# Variants of a helical minibinder against Ferrovum NusB

The starting design was a 64-residue minibinder that laid two helices against a largely helical surface of the transcription antitermination protein NusB from Ferrovum.

Target sequence: MKSARRLAREGVVQGLYSWQMTGDTMAHISQHILSQNHMARADMPLMKSYLQGIHDAIEELNVFVAPYLDRDLDSVSPIEKSILWLAAYELRHSLDTPFRVIINEAVEIAKSFGATDGHKYINGVIDKMALDVRPKEVKLIKG

Starting binder: MTEEEKKKRLFQLLNEISVGLYFNHKRSLKEALEEGLMTKEEVEEQIRKIDEAERAIVRIARRL

Modelled complex:
Amino acid sequence: MKSARRLAREGVVQGLYSWQMTGDTMAHISQHILSQNHMARADMPLMKSYLQGIHDAIEELNVFVAPYLDRDLDSVSPIEKSILWLAAYELRHSLDTPFRVIINEAVEIAKSFGATDGHKYINGVIDKMALDVRPKEVKLIKG
Amino acid sequence: MTEEEKKKRLFQLLNEISVGLYFNHKRSLKEALEEGLMTKEEVEEQIRKIDEAERAIVRIARRL
């Protein structure tokens, strides 16, 4: 059974995907996602906070993520882009969340919903981002 | 209906299809694998088909 925070992160990824497709408001997107039965146990405040926070910080996140990619950001698939936005946001703005949790959540979501082997690409990109944004945390855990 | 309204509605419908494929369908495939109703190879084949379909939807959306 998936945790309430995992369900919230999955909802964030779905919401960012829909936002790319439609340009709808985060309020409408959130309402739709939370109406789904499998989302009944989701951490609703977390999902709403992340969706709005990522939306408000999108220019910062795009600038931050772009150098770590092997291609132009606009060439990254919408699902991979959504996962990278979530991970980048958490690394920079959710300091209570350990970087290993951020990576693991992103990789598992990529395994569940991304393209075949896309989780390997996601893992590699996020590893580089974590080392640069949280160097002390990364070095402490690795040694 | 104006042309702009038709285009907005089309994007909403394309989004519903894509969400169905990427999130709802993949969730069901994972459940089928965990319950032993499909093999890993069968699930991977379906995921490849989903990815192909999504790329086609994105291509359609970009031309609008």

All structures and binding outcomes here are model predictions, and experiments might show something different.

Helix 1 supplied most of the interface. Binder F23 nestled among target V13, Q14, Y17, I79 and F113, with binder V19 and Y22 alongside. Binder N15 and S18 hydrogen-bonded to target S18 and Y17, respectively, while binder K26 reached the target backbone at F113 and G114. From helix 2, D51 rested on target A115, E54 hydrogen-bonded to target Y17, and V58 lay against target P78. Each edit was made on the best design so far, the incumbent, and judged against it.

## Design 1: R27E

Binder R27, on helix 1, lay against target H38 and hydrogen-bonded to it. With R27E introduced, binding was predicted to weaken, and the starting design stayed the incumbent. The variant could not be placed reliably on the target, so its contacts are unknown. The charge reversal may have been unwelcome, but that is conjecture.

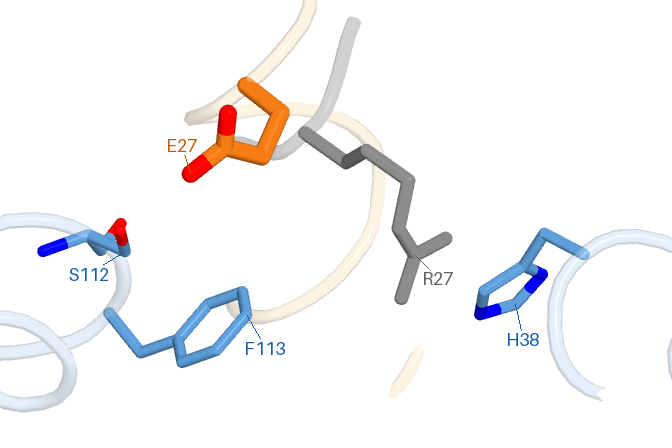
R27E is shown near target H38, S112 and F113, with the old side chain gray, the new one orange and target residues blue. In every panel, a dashed line is a polar contact in that particular model; a bond that most other predictions lack is treated as absent in the text.

## Design 2: F11R

Binder F11, earlier in helix 1, only grazed target M21 and T22. The binder with F11R was predicted to outbind the incumbent, and the edit was carried forward. Arginine brushed the same two residues just as lightly, so the contacts do not explain the gain. A flexible, charged side chain may suit this rim position better than a poorly buried ring.

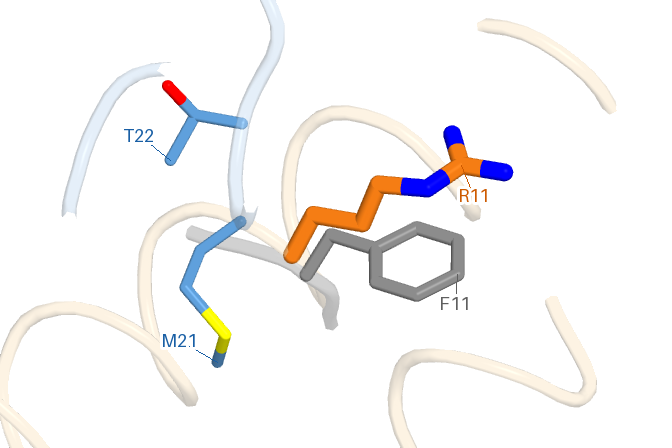
F11R is shown beside target M21 and T22.

## Design 3: R27S

This edit put serine in place of the binder arginine that leaned on and hydrogen-bonded to target H38. Against the incumbent, R27S was computed to be equivalent, and it was not kept. Serine lost H38 and only skimmed target F113, while binder E16 gained a hydrogen bond to target H32. That bond may have compensated, or the H38 contact may have been worth little.

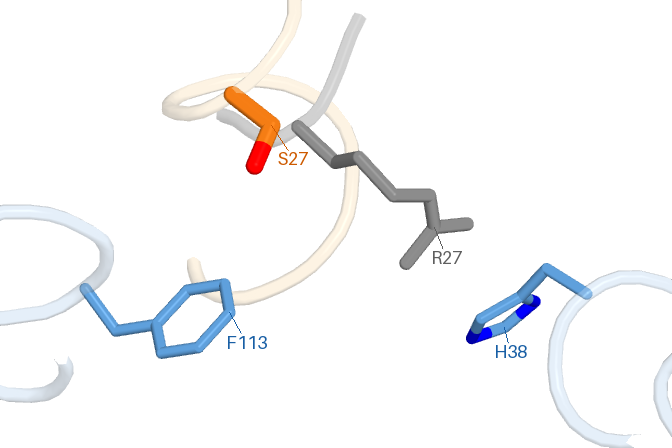
R27S is shown with target H38 and F113.

## Design 4: E54W

Binder E54, on helix 2, sat against target Y17 and shared a hydrogen bond with it. For this binder, E54W was predicted to be binding-neutral, so glutamate stayed. Tryptophan preserved both interactions and also reached target P78 and I79. Elsewhere, binder Y22 gained hydrogen bonds to the backbone of target F113 and G114, while binder K26 lost its hold on F113. The gains and losses plausibly cancelled.

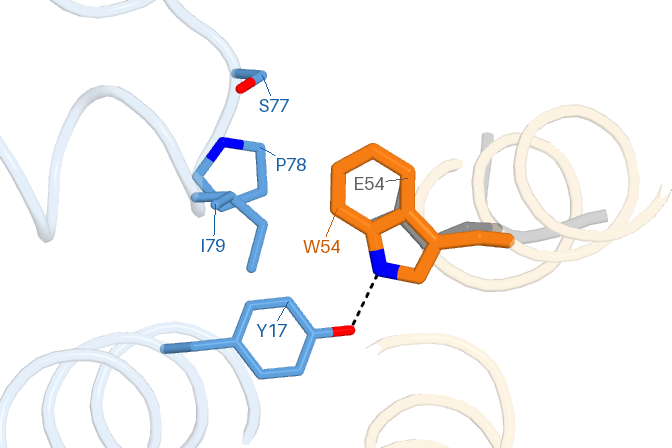
E54W is shown with target Y17, S77, P78 and I79.

## Design 5: S18Y

Binder S18, in the middle of helix 1, rested against target Y17. When S18Y was introduced, modelled binding weakened, and the edit was dropped. No trustworthy arrangement of the complex emerged, so I can only suspect that a tyrosine ring was too large for the space serine had occupied.

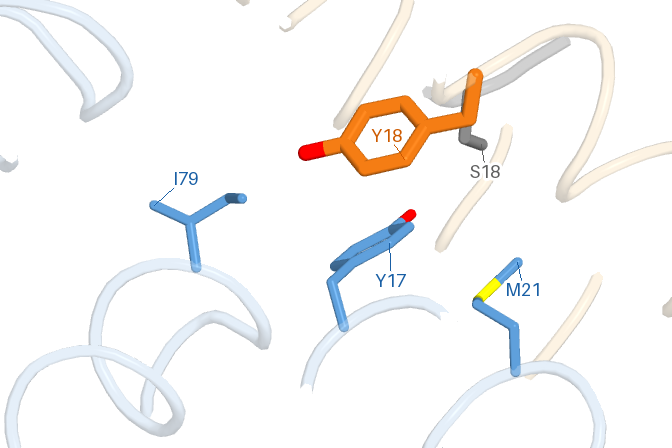
Binder S18Y is shown with target Y17, M21 and I79.

## Design 6: R62A

Near the end of helix 2, binder R62 made glancing contact with target D74, V76 and P78. The binder with R62A was predicted to match the incumbent and did not replace it. Alanine had no lasting contact with the target. The arginine apparently contributed little, despite having an aspartate nearby.

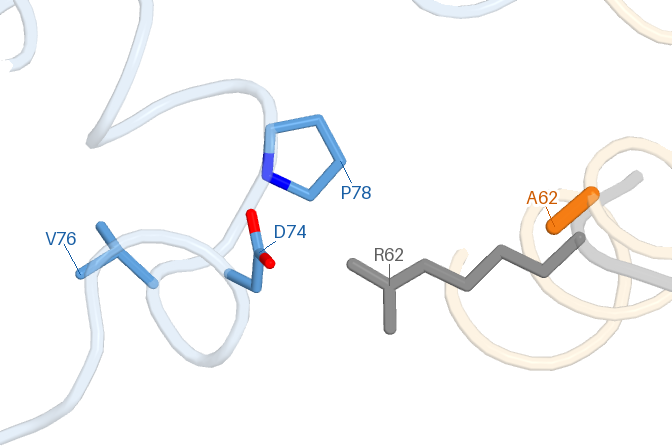
R62A is shown near target D74, V76 and P78.

## Design 7: I47F

Binder I47, on helix 2, had no consistent contact with the target. Against the incumbent, I47F came out far stronger in predicted binding, and it joined F11R in the new incumbent. The ring just reached target K111, S112 and G114, where a helix gives way to a loop. The longer side chain may have begun to cover this edge, though such light contacts hardly account for so large a gain.

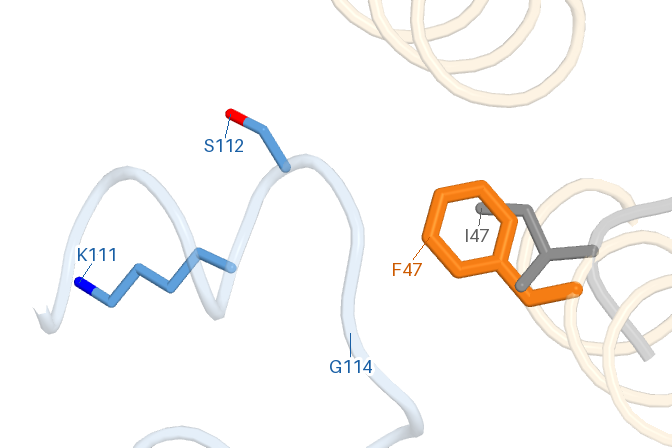
I47F is shown with target K111, S112 and G114.

## Design 8: A56E

Binder A56, also on helix 2, did not stably engage the target. For this binder, A56E was predicted to hinder binding, and alanine was retained. Glutamate found no regular partner on the target either, leaving the result unexplained by contacts. An indirect cost is possible, since alanine favors helices and glutamate adds bulk and charge.

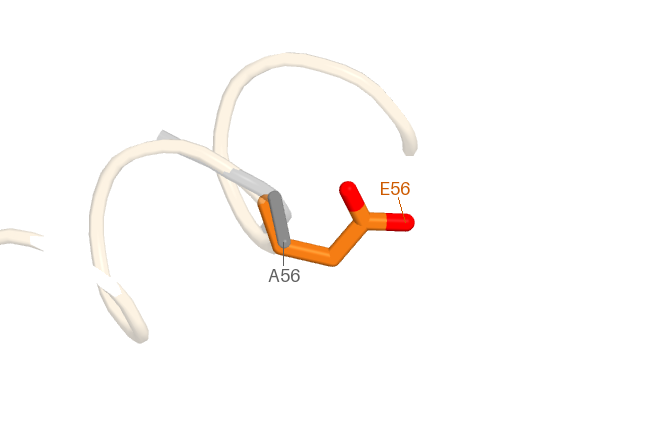
A56E is shown with no target residue close enough to draw.

## Design 9: I57H

Binder I57 lay on helix 2 at the fringe of target M21. With I57H introduced, binding was expected to weaken, and the incumbent stood. Histidine kept the faint M21 contact, but binder V19 no longer rested on target Y17. Swapping a branched hydrocarbon for a polar ring may have shifted how the helices sat together.

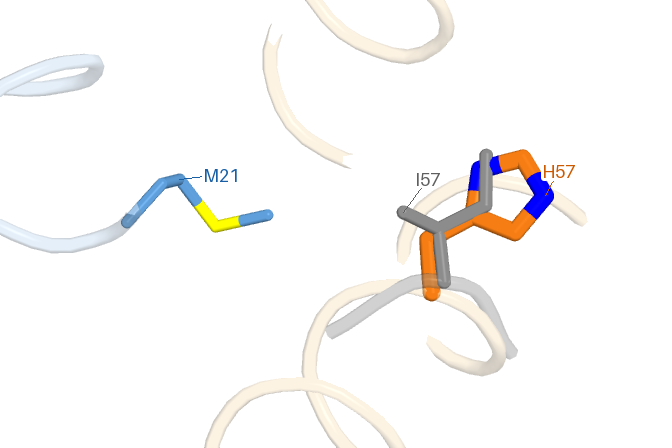
I57H is shown beside target M21.

## Design 10: N15R

Binder N15, on helix 1, hydrogen-bonded to target S18 and fitted against target S18, M21 and T22. The binder with N15R was predicted to underperform the incumbent by a wide margin and was set aside. Arginine still touched all three residues, but the hydrogen bond was gone. The short amide probably had the reach and geometry to meet the target hydroxyl, which the long arginine could not reproduce.

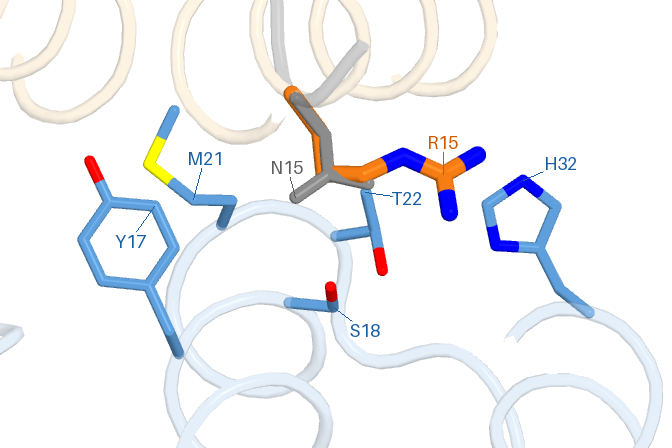
N15R is shown with target Y17, S18, M21, T22 and H32.

## Design 11: A61L

Late in helix 2, binder A61 pressed its methyl group against target M21. Against the incumbent, A61L was computed to be far weaker, and it was not kept. Leucine contacted the same methionine, so no lost partner explains the drop. My reading is that alanine already filled the gap and anything as large as leucine crowded it.

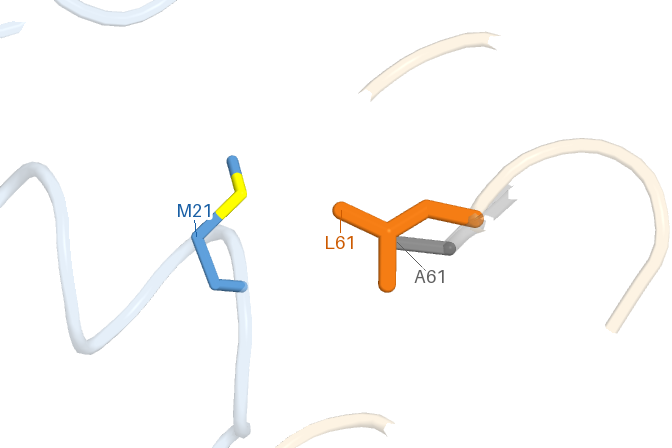
A61L is shown beside target M21.

## Design 12: S18Y

In the incumbent, which now included F47, binder S18 both touched target Y17 and hydrogen-bonded to it. For this binder, S18Y was predicted to hinder binding severely, and serine stayed. Tyrosine held no stable target contact, and binder V19 came away from target Q14. Binder R11 and F47 settled onto target M21 and S112, respectively, evidently without making up the loss. The pattern suggests that the bulky ring disturbed the seating of helix 1.

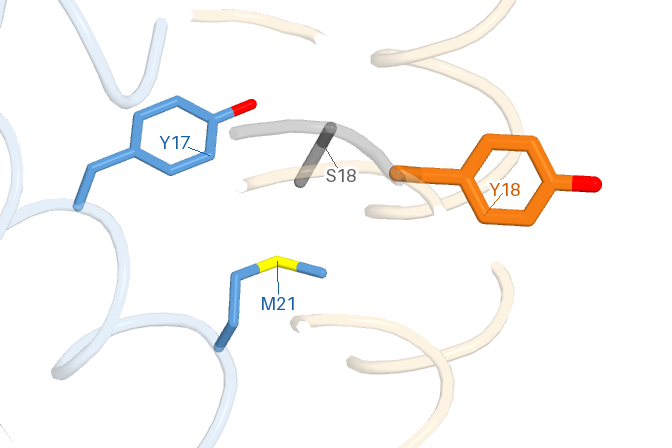
Binder S18Y is shown with target Y17 and M21.

## Design 13: R11Y

Binder R11 made only slight contact with target M21 and T22. When R11Y was introduced, predicted binding fell sharply, so arginine remained. Tyrosine grazed the same pair, while binder V19 lost its contact with target Y17. Both aromatic residues tried here trailed arginine, which hints that charge or solvation mattered more than direct packing.

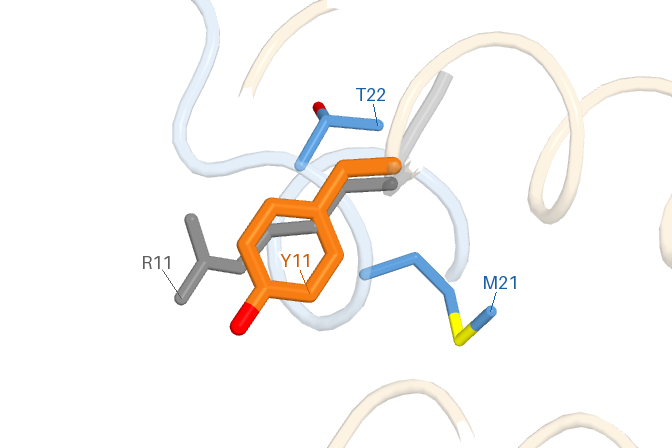
R11Y is shown beside target M21 and T22.

## Design 14: I57L

This edit exchanged binder I57, just within reach of target M21, for its isomer. The binder with I57L was predicted to underperform the incumbent and was dropped. Leucine made no sustained target contact, and the hydrogen bond from binder S18 to target Y17 disappeared. Both replacements at position 57 thus disturbed a helix 1 contact with Y17, suggesting that isoleucine's shape helped support that helix.

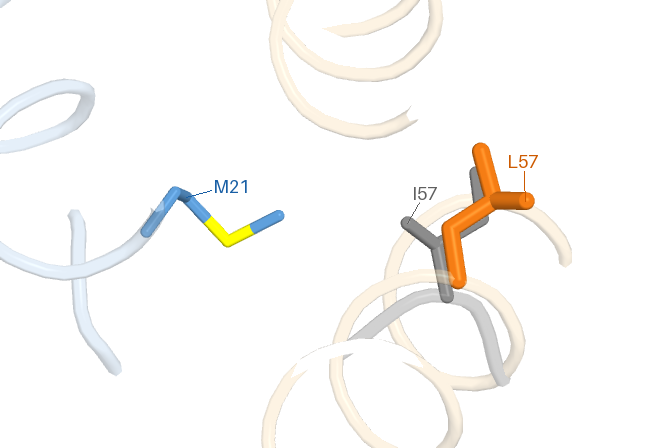
I57L is shown near target M21.

## Design 15: Y22F

Binder Y22, on helix 1, lay against target I79, and this edit removed its hydroxyl. Against the incumbent, Y22F was equivalent in modelled binding and was not adopted. Phenylalanine kept I79 and added target F113. The hydroxyl seemed dispensable on this nonpolar patch, and the added contact brought no evident benefit.

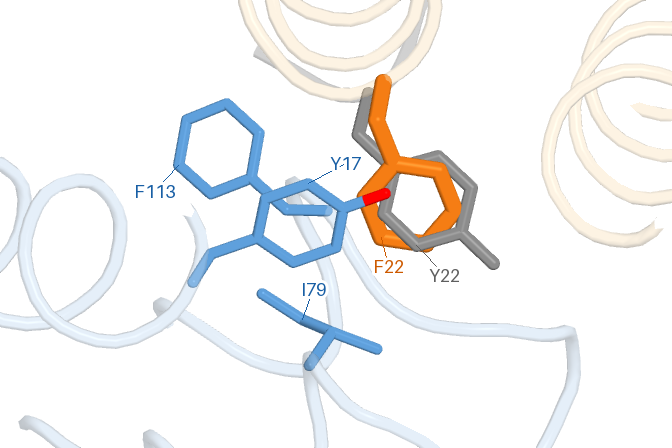
Y22F is shown with target Y17, I79 and F113.

## Design 16: Y22I

Binder Y22, still resting on target I79, was next changed to isoleucine. For this binder, Y22I was predicted to help binding greatly, and it became the incumbent. Isoleucine met target I79 and F113, as phenylalanine had, so the partners alone cannot explain the difference. A compact, branched side chain may have fitted this hydrophobic surface better than either flat ring.

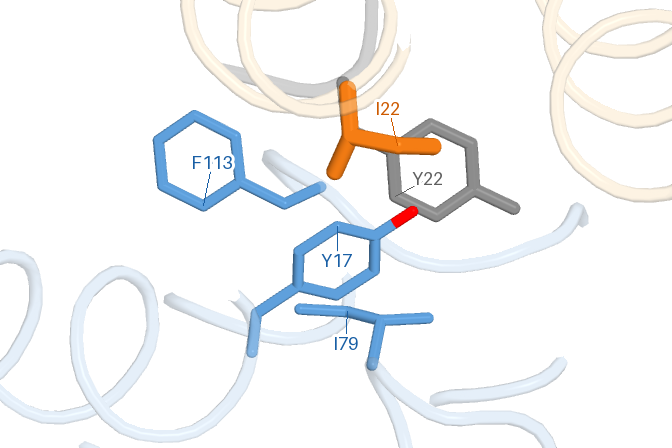
Y22I is shown with target Y17, I79 and F113.

## F11R+I47F+Y22I

The best design of the series carried F11R+I47F+Y22I. It was predicted to bind far better than the start, with a confidently modelled interface in which binder F47 rested on target S112.

Final binder: MTEEEKKKRLRQLLNEISVGLIFNHKRSLKEALEEGLMTKEEVEEQFRKIDEAERAIVRIARRL

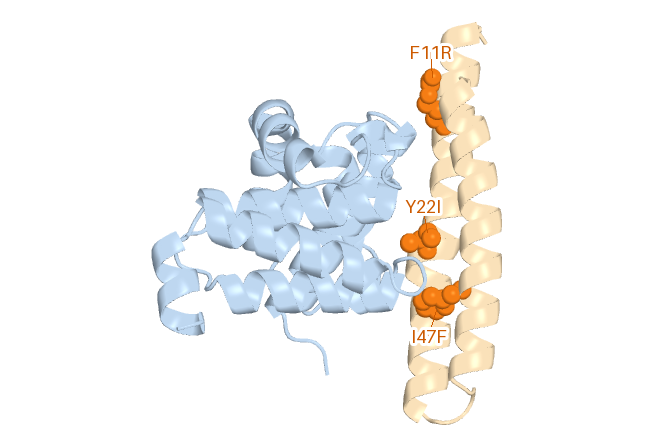
The whole final complex is shown with the target pale blue, the binder pale orange and the side chains that differ from the start as orange spheres.

## What this target wants from a binder

The predictions favor a hydrophobic center, with binder V19 against target Q14 and Y17, a branched aliphatic I22 against target I79 and F113, and F23 spanning both patches. Beside it they favor small hydrogen-bonding residues: binder N15 for target S18, and binder S18 for target Y17. Binder K26 ties into the target backbone at F113 and G114, while binder D51 and V58 meet target A115 and P78. These three, like V19 and F23, were never varied, so their value is inferred from structure alone.

Around the binder's rim, the predictions prefer arginine at 11, phenylalanine at 47, isoleucine at 57 and alanine at 56 and 61. They tolerate serine at 27, tryptophan at 54 and alanine at 62. They argue against aromatic rings at 11, bulky replacements at 15, 18 and 61, glutamate at 27 or 56, and histidine or leucine at 57.